Fitting an antibody to a charged patch on a DNA repair methyltransferase

A surface rich in arginine and histidine poses an awkward chemical problem. Its polar groups are comfortable in water, so a binder that covers them has to supply hydrogen bonds and opposite charges in return, while still fitting the nonpolar spots in between. The site here was such a patch of helices and loops on a methylated-DNA--protein-cysteine methyltransferase from Oscillospiraceae. All the structures and binding effects described were predicted by computer, not measured in a laboratory.

Target sequence: MEFHQKIYELVRRIPYGKVSSYGQLAVLAGRPGAARAVGHAMRVCRDPSIPCHRVVHQDGSTTASFDAIERHTQQRLLEAEGVLFSSDHKVIMSQFQWRPEIS

The binder was an antibody Fv with a heavy chain (HC) and a light chain (LC), each numbered sequentially. Residues without either label belong to the target.

Starting design: VH: EVQLVESGGGLVQPGGSLRLSCAASGFTISTYYIHWVRQAPGKGLEWLGEIKLRDDEIDYADSVKGRFTISADTSKNTAYLQMNSLRAEDTAVYYCARDRDYYDPNGIAYWGQGTLVTVSS VL: DIQMTQSPSSLSASVGDRVTITCRASQDIYDKLAWYQQKPGKAPKLLIYSASTLQSGVPSRFSGSGSGTDFTLTISSLQPEDFATYYCQQLLMAPLTFGQGTKVEIK

Predicted complex (target, then binder):
């Protein structure tokens, strides 16, 4: 399985109203040093069924892929799912980061 | 203007420790990957590790993992390389460096002048 | 880890020659390959990023090609200032390995 396809499978698993980060996806893919490669996979994703808007930076900031044309596009998409942002436009990661474990 | 300035190099005995600093100006250190790269006399480039605070990401080469620690202080806009248990083979010029672009980090465009670390008894 | 193998390790050339340096990755790195030039006593200088994109300020006689595992740096007409050591580096995933370098010497 190509690395990009493994990342896209993991992104599809991010629940509605939750987020993940590049580093978290790299760890879940079994490649903890691959956060750069996760970023590349997100930038080249062309499949609109993959919820790439649910992937943010670990500090909760939105990614340039979504905000390159219009600021806060990713924030608006996530807010529509009930995700809360701080006044400095970062996801409240303590509340919204996906925890893909037995819970 | 983007600048990176290394400091803290010098002579140290085997088994010793040394901390290198990488003072950055012209950009906010937390949003970019900051790399440490060394070059032993007459040898090629060796990537040692990277830090990107925005993503809480720190990575190391196997050759230094467990002995070297990369950190950064956003209030001083400075990255650090803590080197412990130094060996003769750690003798090198140490560079800090930054990718050309934070969005697509696809090449290391900004380099400091380097600082020499000599490990000798 | 991704190994990067450069070829040749050194070469001799004359001003005006076409020079080709190759770099092979041990696995697919897409276009995540950079080329650097280094002169003695100086920090490396980025020449090419994303396998084929010329860094700002780099002369057009430098070009890069390739994707996947096989990459080439070409200098179309070697100039006196091009005698240096050249490195490739993969930037797909850590550790971000360099090739061993290619020294280009005056003939």
């Amino acid at each position: 399985m190509e690395f990009h396809q493994k990342i896209y499978e993991l992104v599809r698993r991010i629940p509605y109203g939750k987020v993940s980060s590049y580093g978290q996806l790299a760890v879940l893919a079994g490649r903890p040093g691959a956060a750069r490669a996760v970023g590349h996979a997100m930038r080249v994703c062309r499949d609109p069924s993959i919820p790439c808007h649910r992937v943010v930076h670990q500090d909760g900031s939105t990614t340039a892929s979504f905000d390159a044309i219009e600021r806060h596009t990713q924030q608006r998409l996530l807010e529509a799912e009930g995700v809360l942002f701080s006044s400095d436009h970062k996801v409240i990661m303590s509340q919204f980061q996906w925890r893909p474990e037995i819970s | 203007e983007v600048q990176l300035v290394e400091s803290g190099g010098g002579l140290v005995q085997p088994g010793g420790s040394l901390r290198l600093s990488c003072a950055a100006s012209g950009f906010t250190i937390s949003t970019y990957y900051i790399h440490w790269v060394r070059q032993a006399p007459g040898k090629g480039l060796e990537w040692l590790g990277e830090i990107k605070l925005r993503d809480d990401e720190i990575d190391y080469a196997d050759s230094v993992k467990g002995r070297f620690t990369i950190s950064a202080d956003t209030s001083k806009n400075t990255a650090y390389l803590q080197m412990n248990s130094l060996r003769a083979e750690d003798t090198a010029v140490y560079y800090c460096a930054r990718d050309r672009d934070y969005y697509d980090p696809n090449g290391i465009a900004y380099w400091g002048q380097g600082t020499l670390v000599t490990v000798s008894s | 880890d991704i190994q990067m193998t450069q070829s040749p390790s050194s070469l001799s050339a004359s001003v005006g020659d076409r020079v080709t340096i190759t770099c092979r990755a041990s696995q697919d790195i897409y276009d995540k390959l950079a080329w650097y030039q280094q002169k003695p006593g100086k920090a490396p200088k980025l020449l090419i990023y994303s396998a084929s994109t010329l860094q700002s300020g780099v002369p057009s006689r430098f070009s890069g090609s390739g994707s996947g595992t096989d990459f080439t740096l070409t200098i179309s007409s070697l100039q006196p200032e091009d005698f240096a050591t050249y490195y490739c580096q993969q930037l797909l995933m850590a550790p971000l390995t360099f090739g061993q370098g290619t020294k280009v010497e005056i003939k």

In the starting model, HC Glu50 and HC Asp99 formed salt bridges with the target's Arg36, and HC Asp104 paired with Arg43. CDR-H2 lay against the loop from His57 to Asp59, while the light chain met His4, His40 and the stretch from Gly33 to Ala37. Each variant made one replacement in the current lead, which at first was this starting design.

HC P105M, in CDR-H3, made for an essentially unchanged binder in the prediction. The proline had packed against Arg36 and hydrogen-bonded to it through the backbone. Methionine kept the bond but lost the packing, and HC Tyr103 gave up its packing on Arg43 and its contacts with Ser65. Those contacts were apparently dispensable, but with nothing gained, proline stayed.

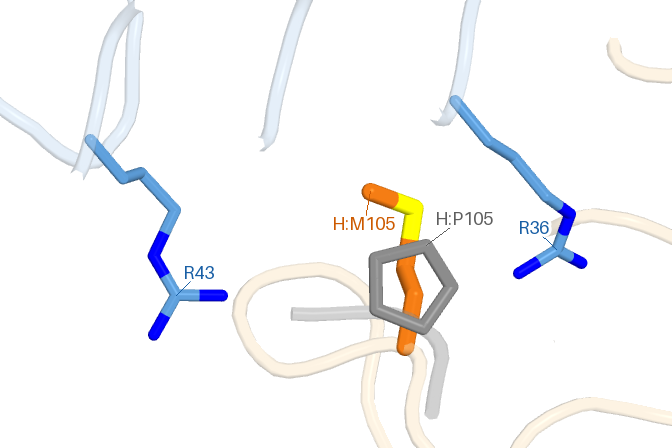
HC P105M beside the target's Arg36 and Arg43, with the old side chain in gray, the new one in orange and target residues in blue. Dashes in these pictures mark polar contacts in a single prediction; the text goes by what most predictions agree on, which may be fewer bonds.

With LC K32R, in CDR-L1, predicted affinity rose, and this variant became the current lead. Arginine packed on His40 as lysine had, but lacked its hydrogen bond and remained near the like charge of Arg43. Elsewhere, LC Tyr30 gained a hydrogen bond to the backbone of Met1, while HC His35 lost one to Arg36. The flat guanidinium group may suit a histidine ring, though the contacts did not clearly explain the gain.

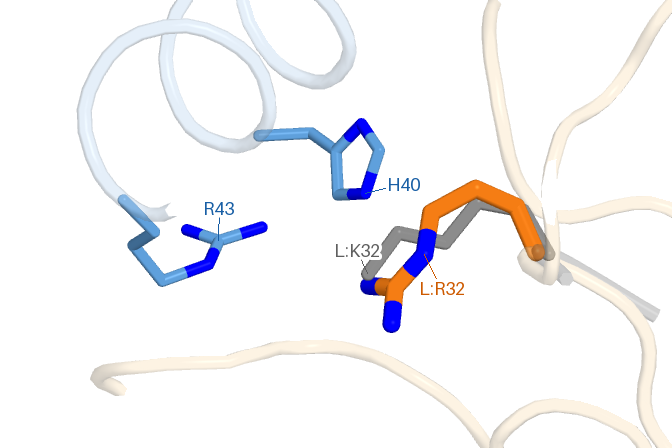
LC K32R with the target's His40 and Arg43.

The binder was next changed by LC L91I, in CDR-L3, with no net effect on computed binding. Leucine and isoleucine both only grazed Arg36, so moving the side chain's branch point probably mattered little. The bond from LC Tyr30 to Met1 disappeared without evident cost. Leucine was kept.

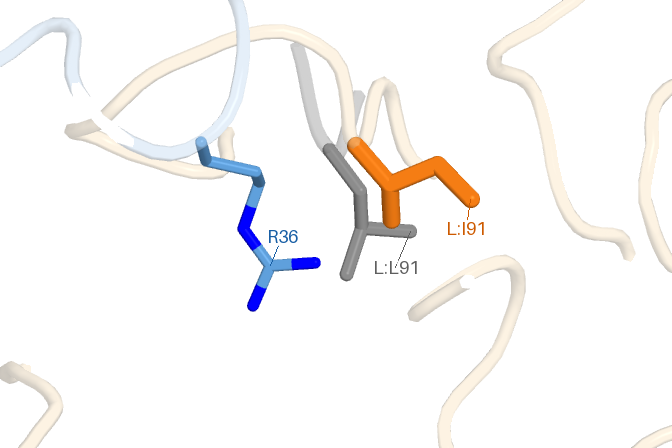
LC L91I next to the target's Arg36.

The HC D99R variant, modelled with the target, appeared to be a far weaker binder and was dropped. This CDR-H3 aspartate had formed a salt bridge with Arg36. With arginine there, the complex could not be modelled reliably, so no new contacts could be read. The likely trouble was a bulky positive group facing another positive group.

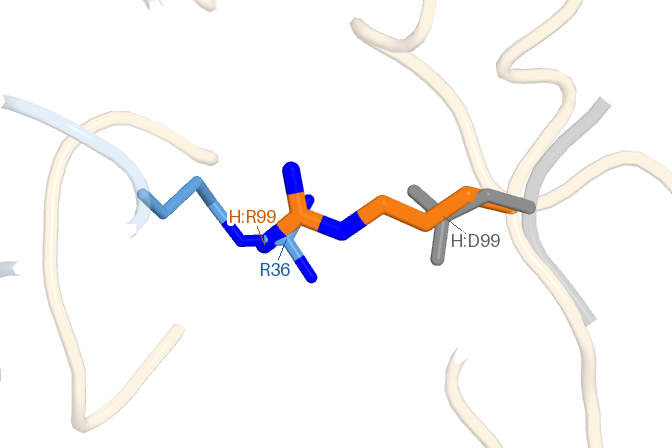
HC R99 of the D99R variant, laid onto the earlier design's pose near the target's Arg36.

Carrying HC R54L, in CDR-H2, the binder was predicted to underperform the current lead. Arginine had packed on His57, made a backbone-to-backbone hydrogen bond with Asp59 and hydrogen-bonded to Ser61. Leucine retained only the His57 packing. An uncharged hydrocarbon seemed a poor match for this polar loop with its acidic residue, and arginine stayed.

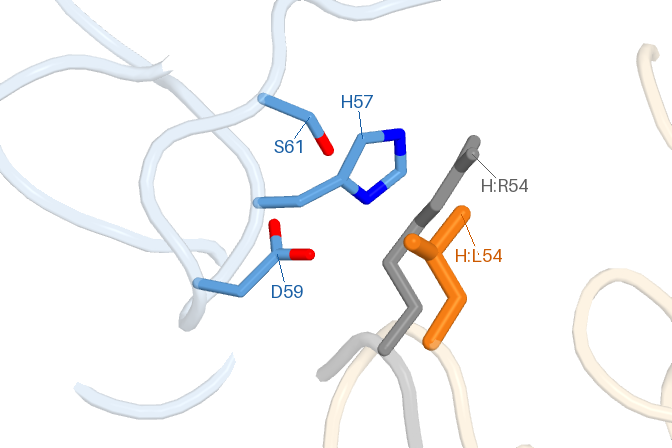
HC R54L with the target's His57, Asp59 and Ser61.

LC D28K, in CDR-L1, left the binder about the same in the calculation. Aspartate had merely brushed Met1, whereas lysine formed a salt bridge with Glu2. LC Tyr30 also began to pack on Glu2 and lost its bond to Met1. An ion pair at the rim may earn little because water competes for both charges. The replacement was not kept.

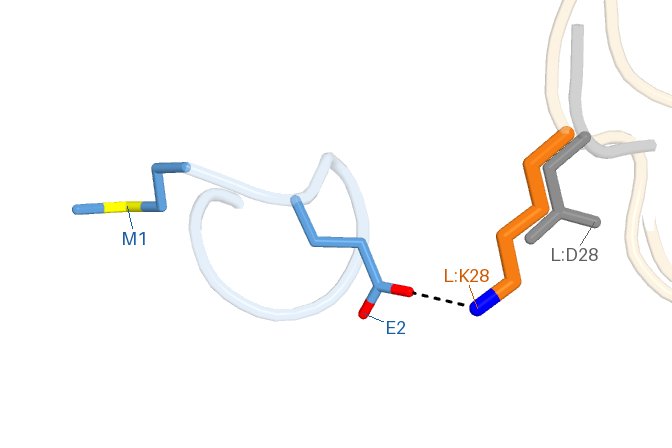
LC D28K near the target's Met1 and Glu2.

With HC D104W, in CDR-H3, computed affinity fell sharply. Tryptophan still packed against Arg43 but could not reproduce the aspartate's salt bridge, and LC Tyr30 again lost its bond to Met1. Aromatic rings can interact well with arginine, yet here a ring seemed no substitute for a negative charge. Aspartate remained.

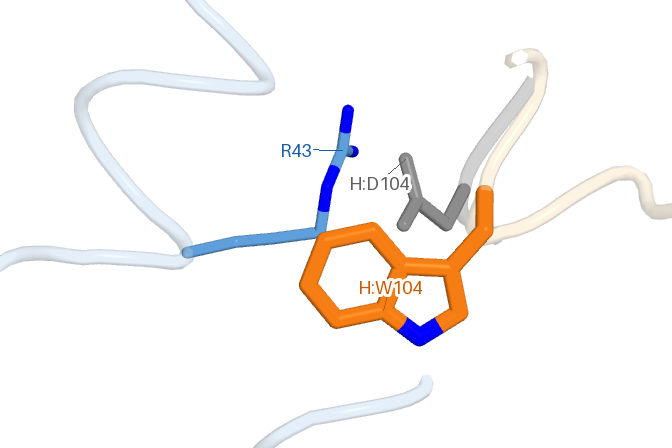
HC D104W against the target's Arg43.

HC R54H impaired predicted binding and was set aside. Histidine preserved the arginine's contacts, adding packing on Asp59 and a backbone hydrogen bond with Gln58. HC Tyr102 also came to rest against Tyr22, Ala35 and Arg36. However, packing was lost between HC Tyr33 and Arg36, HC Asp56 and Gln58, and HC Asp104 and Arg43. The local contacts did not explain the decline. Since leucine and histidine both fell short, arginine's length or its steady positive charge near Asp59 may have mattered.

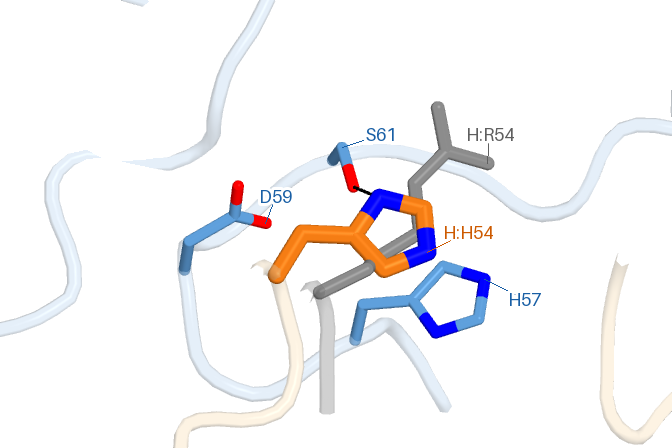
HC R54H with the target's His57, Asp59 and Ser61.

The LC Y30R variant came out of the modelling as a much weaker binder and was discarded. This CDR-L1 tyrosine had packed on His4 and His40 and bonded to the Met1 backbone. Arginine still touched both histidines and traded the hydrogen bond for a salt bridge with Glu2. That looked like a fair exchange, so the cost may have come from losing the ring, or from adding positive charge close to histidines and LC Arg32.

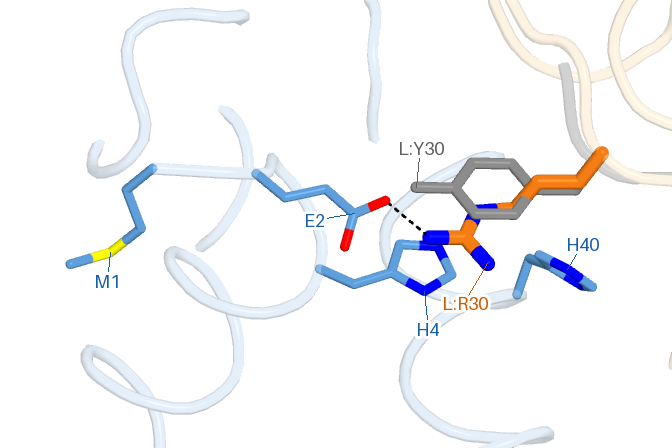
LC Y30R among the target's Met1, Glu2, His4 and His40.

With LC R32P, the binder trailed the current lead in predicted binding, so arginine was retained. Proline kept the packing on His40 and removed the like charge near Arg43, while LC Asp31 gained a hydrogen bond to His40 and LC Leu92 packed on it. But HC Tyr103 lost its backbone bond and packing with Arg43, and HC Asp56 its packing on Gln58. The rigid proline may have shifted the fit, outweighing any relief from repulsion.

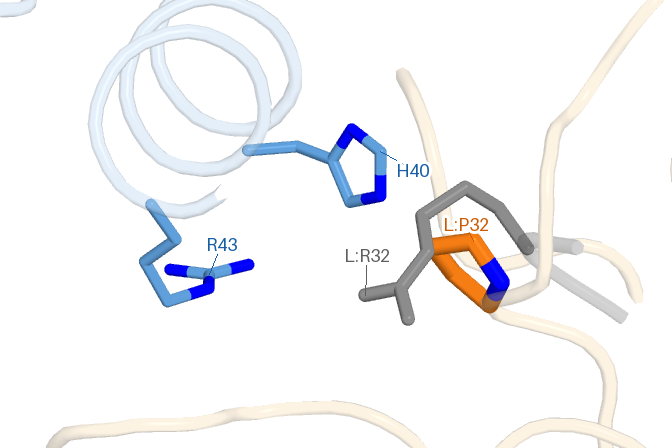
LC R32P with the target's His40 and Arg43.

LC Y30F made for a binder of about equal predicted strength and was not adopted. Phenylalanine kept the packing on His4 and His40 and lost only the hydrogen bond to Met1. Set beside the arginine result, this suggested that the aromatic ring was the useful part of the tyrosine and that its hydroxyl was optional.

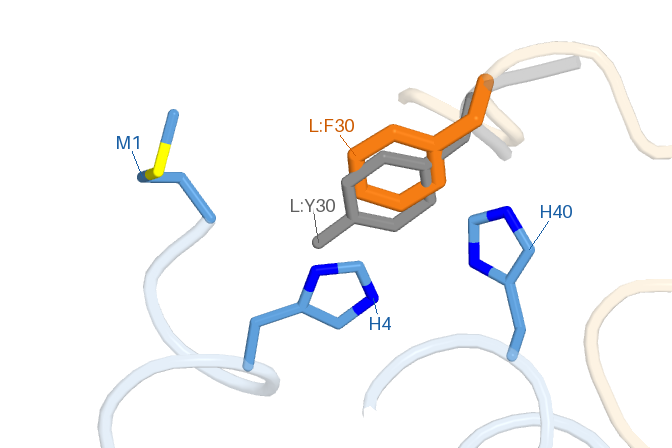
LC Y30F near the target's Met1, His4 and His40.

HC D99E neither raised nor lowered the expected affinity appreciably. Glutamate formed a salt bridge with Arg36 just as aspartate had. The position had now tolerated an extra methylene but not a charge reversal, which pointed to the carboxylate as the important feature. Aspartate was kept.

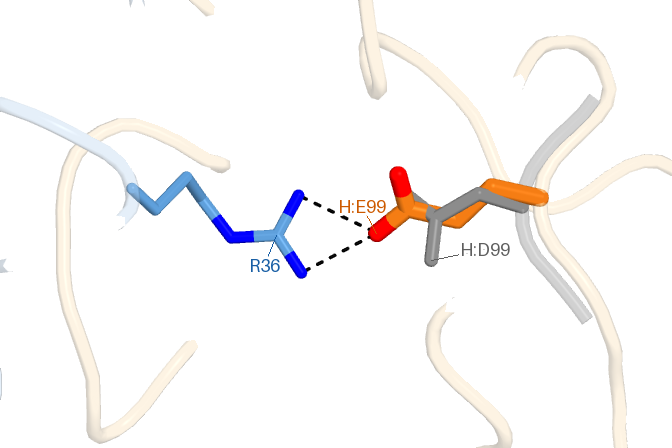
HC D99E facing the target's Arg36.

The binder was then changed by LC L92W, in CDR-L3, and predicted binding improved, making this the current lead. Leucine had packed on Ala37 and shared a backbone hydrogen bond with it. Tryptophan lost that bond but spread across Phe3, His4, Ala37 and His40, and LC Met93 gained packing on Phe3. LC Tyr30 gave up its contacts with His40 and Met1. The broad indole probably covered this ring-rich helical surface in a way that leucine could not.

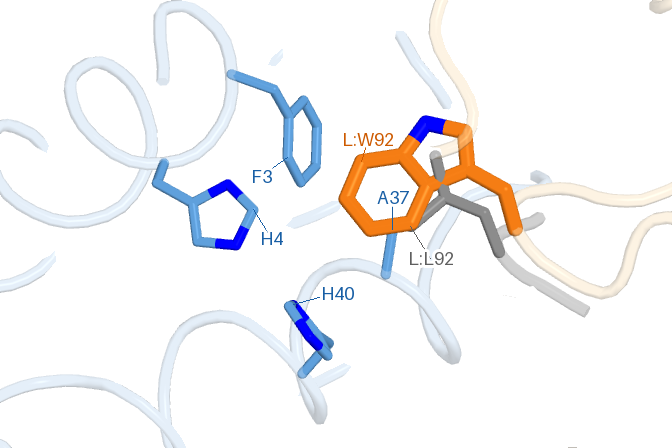
LC L92W with the target's Phe3, His4, Ala37 and His40.

The LC M93I variant seemed no different as a binder when modelled. Methionine had packed on Phe3, Arg31, Ala34 and Ala37, and the shorter isoleucine kept all but Phe3. Either nonpolar side chain appeared adequate, perhaps because LC Trp92 already covered Phe3. Methionine stayed.

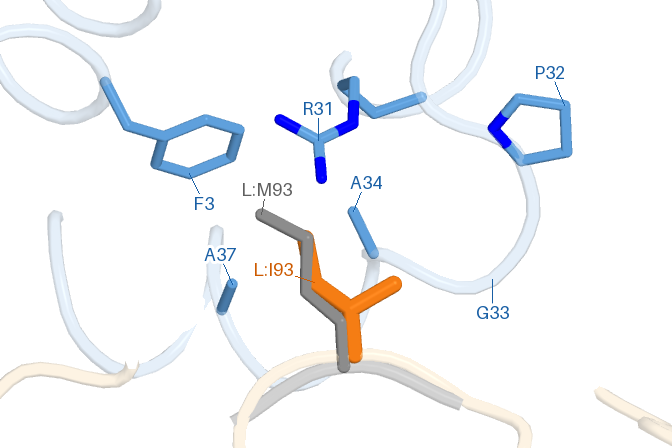
LC M93I beside the target's Phe3, Arg31, Ala34 and Ala37.

Carrying HC S30Y, in CDR-H1, the binder was predicted to outperform the current lead and took its place. Serine had made no lasting contact with the target. Tyrosine both packed on Asp59 and hydrogen-bonded to it. Its length presumably bridged a gap that serine could not, extending the interface without sacrificing existing contacts.

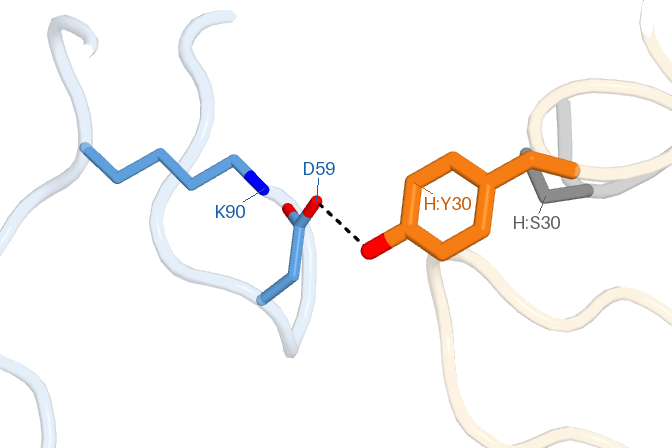
HC S30Y near the target's Asp59 and Lys90.

HC D55Q, in CDR-H2, made for a far worse binder by prediction and was rejected. Aspartate had packed on His57 and hydrogen-bonded both to it and to the backbone of Gln58. The glutamine variant yielded no trustworthy model of the complex, leaving its contacts unknown. A longer, neutral amide may have been unable to replace the short carboxylate, though length and charge could not be separated.

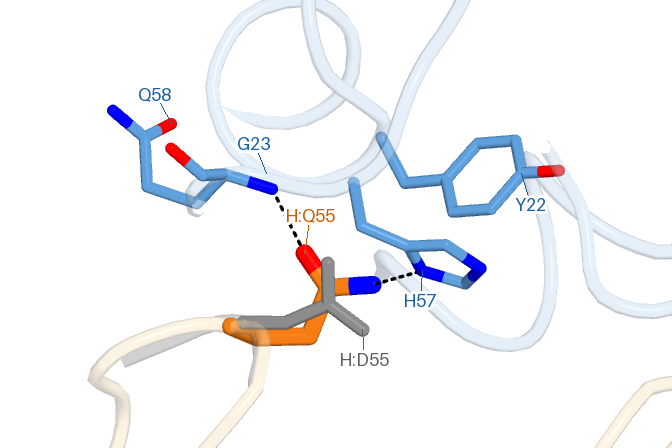
HC D55Q with the target's Tyr22, Gly23, His57 and Gln58.

The best design overall combined LC K32R, LC L92W and HC S30Y. It was predicted to bind far better than the starting design, and its interface was modelled with confidence.

Final design: VH: EVQLVESGGGLVQPGGSLRLSCAASGFTIYTYYIHWVRQAPGKGLEWLGEIKLRDDEIDYADSVKGRFTISADTSKNTAYLQMNSLRAEDTAVYYCARDRDYYDPNGIAYWGQGTLVTVSS VL: DIQMTQSPSSLSASVGDRVTITCRASQDIYDRLAWYQQKPGKAPKLLIYSASTLQSGVPSRFSGSGSGTDFTLTISSLQPEDFATYYCQQLWMAPLTFGQGTKVEIK

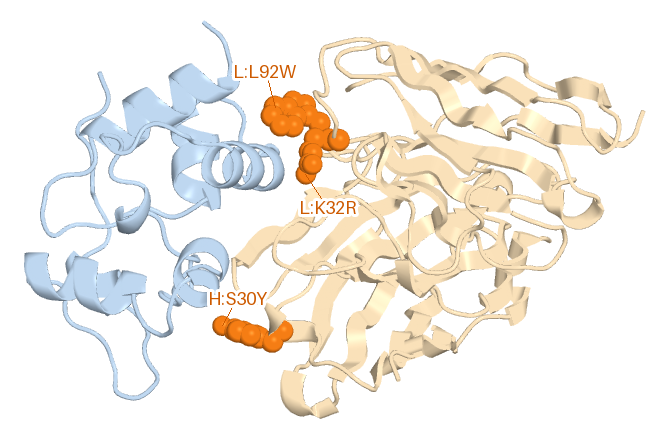
The whole final complex, with the target in pale blue, the binder in pale orange and side chains that differ from the start as orange spheres.

For this target, the predictions favored an acidic heavy-chain core. Arg36 called for aspartate or glutamate at HC 99, alongside the untested HC Glu50. Arg43 was best served by HC Asp104, and the loop from His57 to Ser61 by HC Asp55 and HC Arg54. Around that core they favored aromatic side chains: tryptophan at LC 92 against Phe3, His4, Ala37 and His40, tyrosine or phenylalanine at LC 30 against His4, and tyrosine at HC 30 reaching Asp59. At LC 32, arginine beside His40 was preferred to lysine or proline. HC 105, LC 91 and LC 93 each tolerated the nonpolar alternative tried.

The changes to avoid, by the same predictions, were removing or reversing the negative charge at HC 55, 99 or 104, shortening HC Arg54 to leucine or histidine, putting proline at LC 32 and trading the LC 30 ring for arginine. Neither new salt bridge to Glu2 brought a predicted gain, so that exposed charge looked less rewarding than extending aromatic contact around an intact core.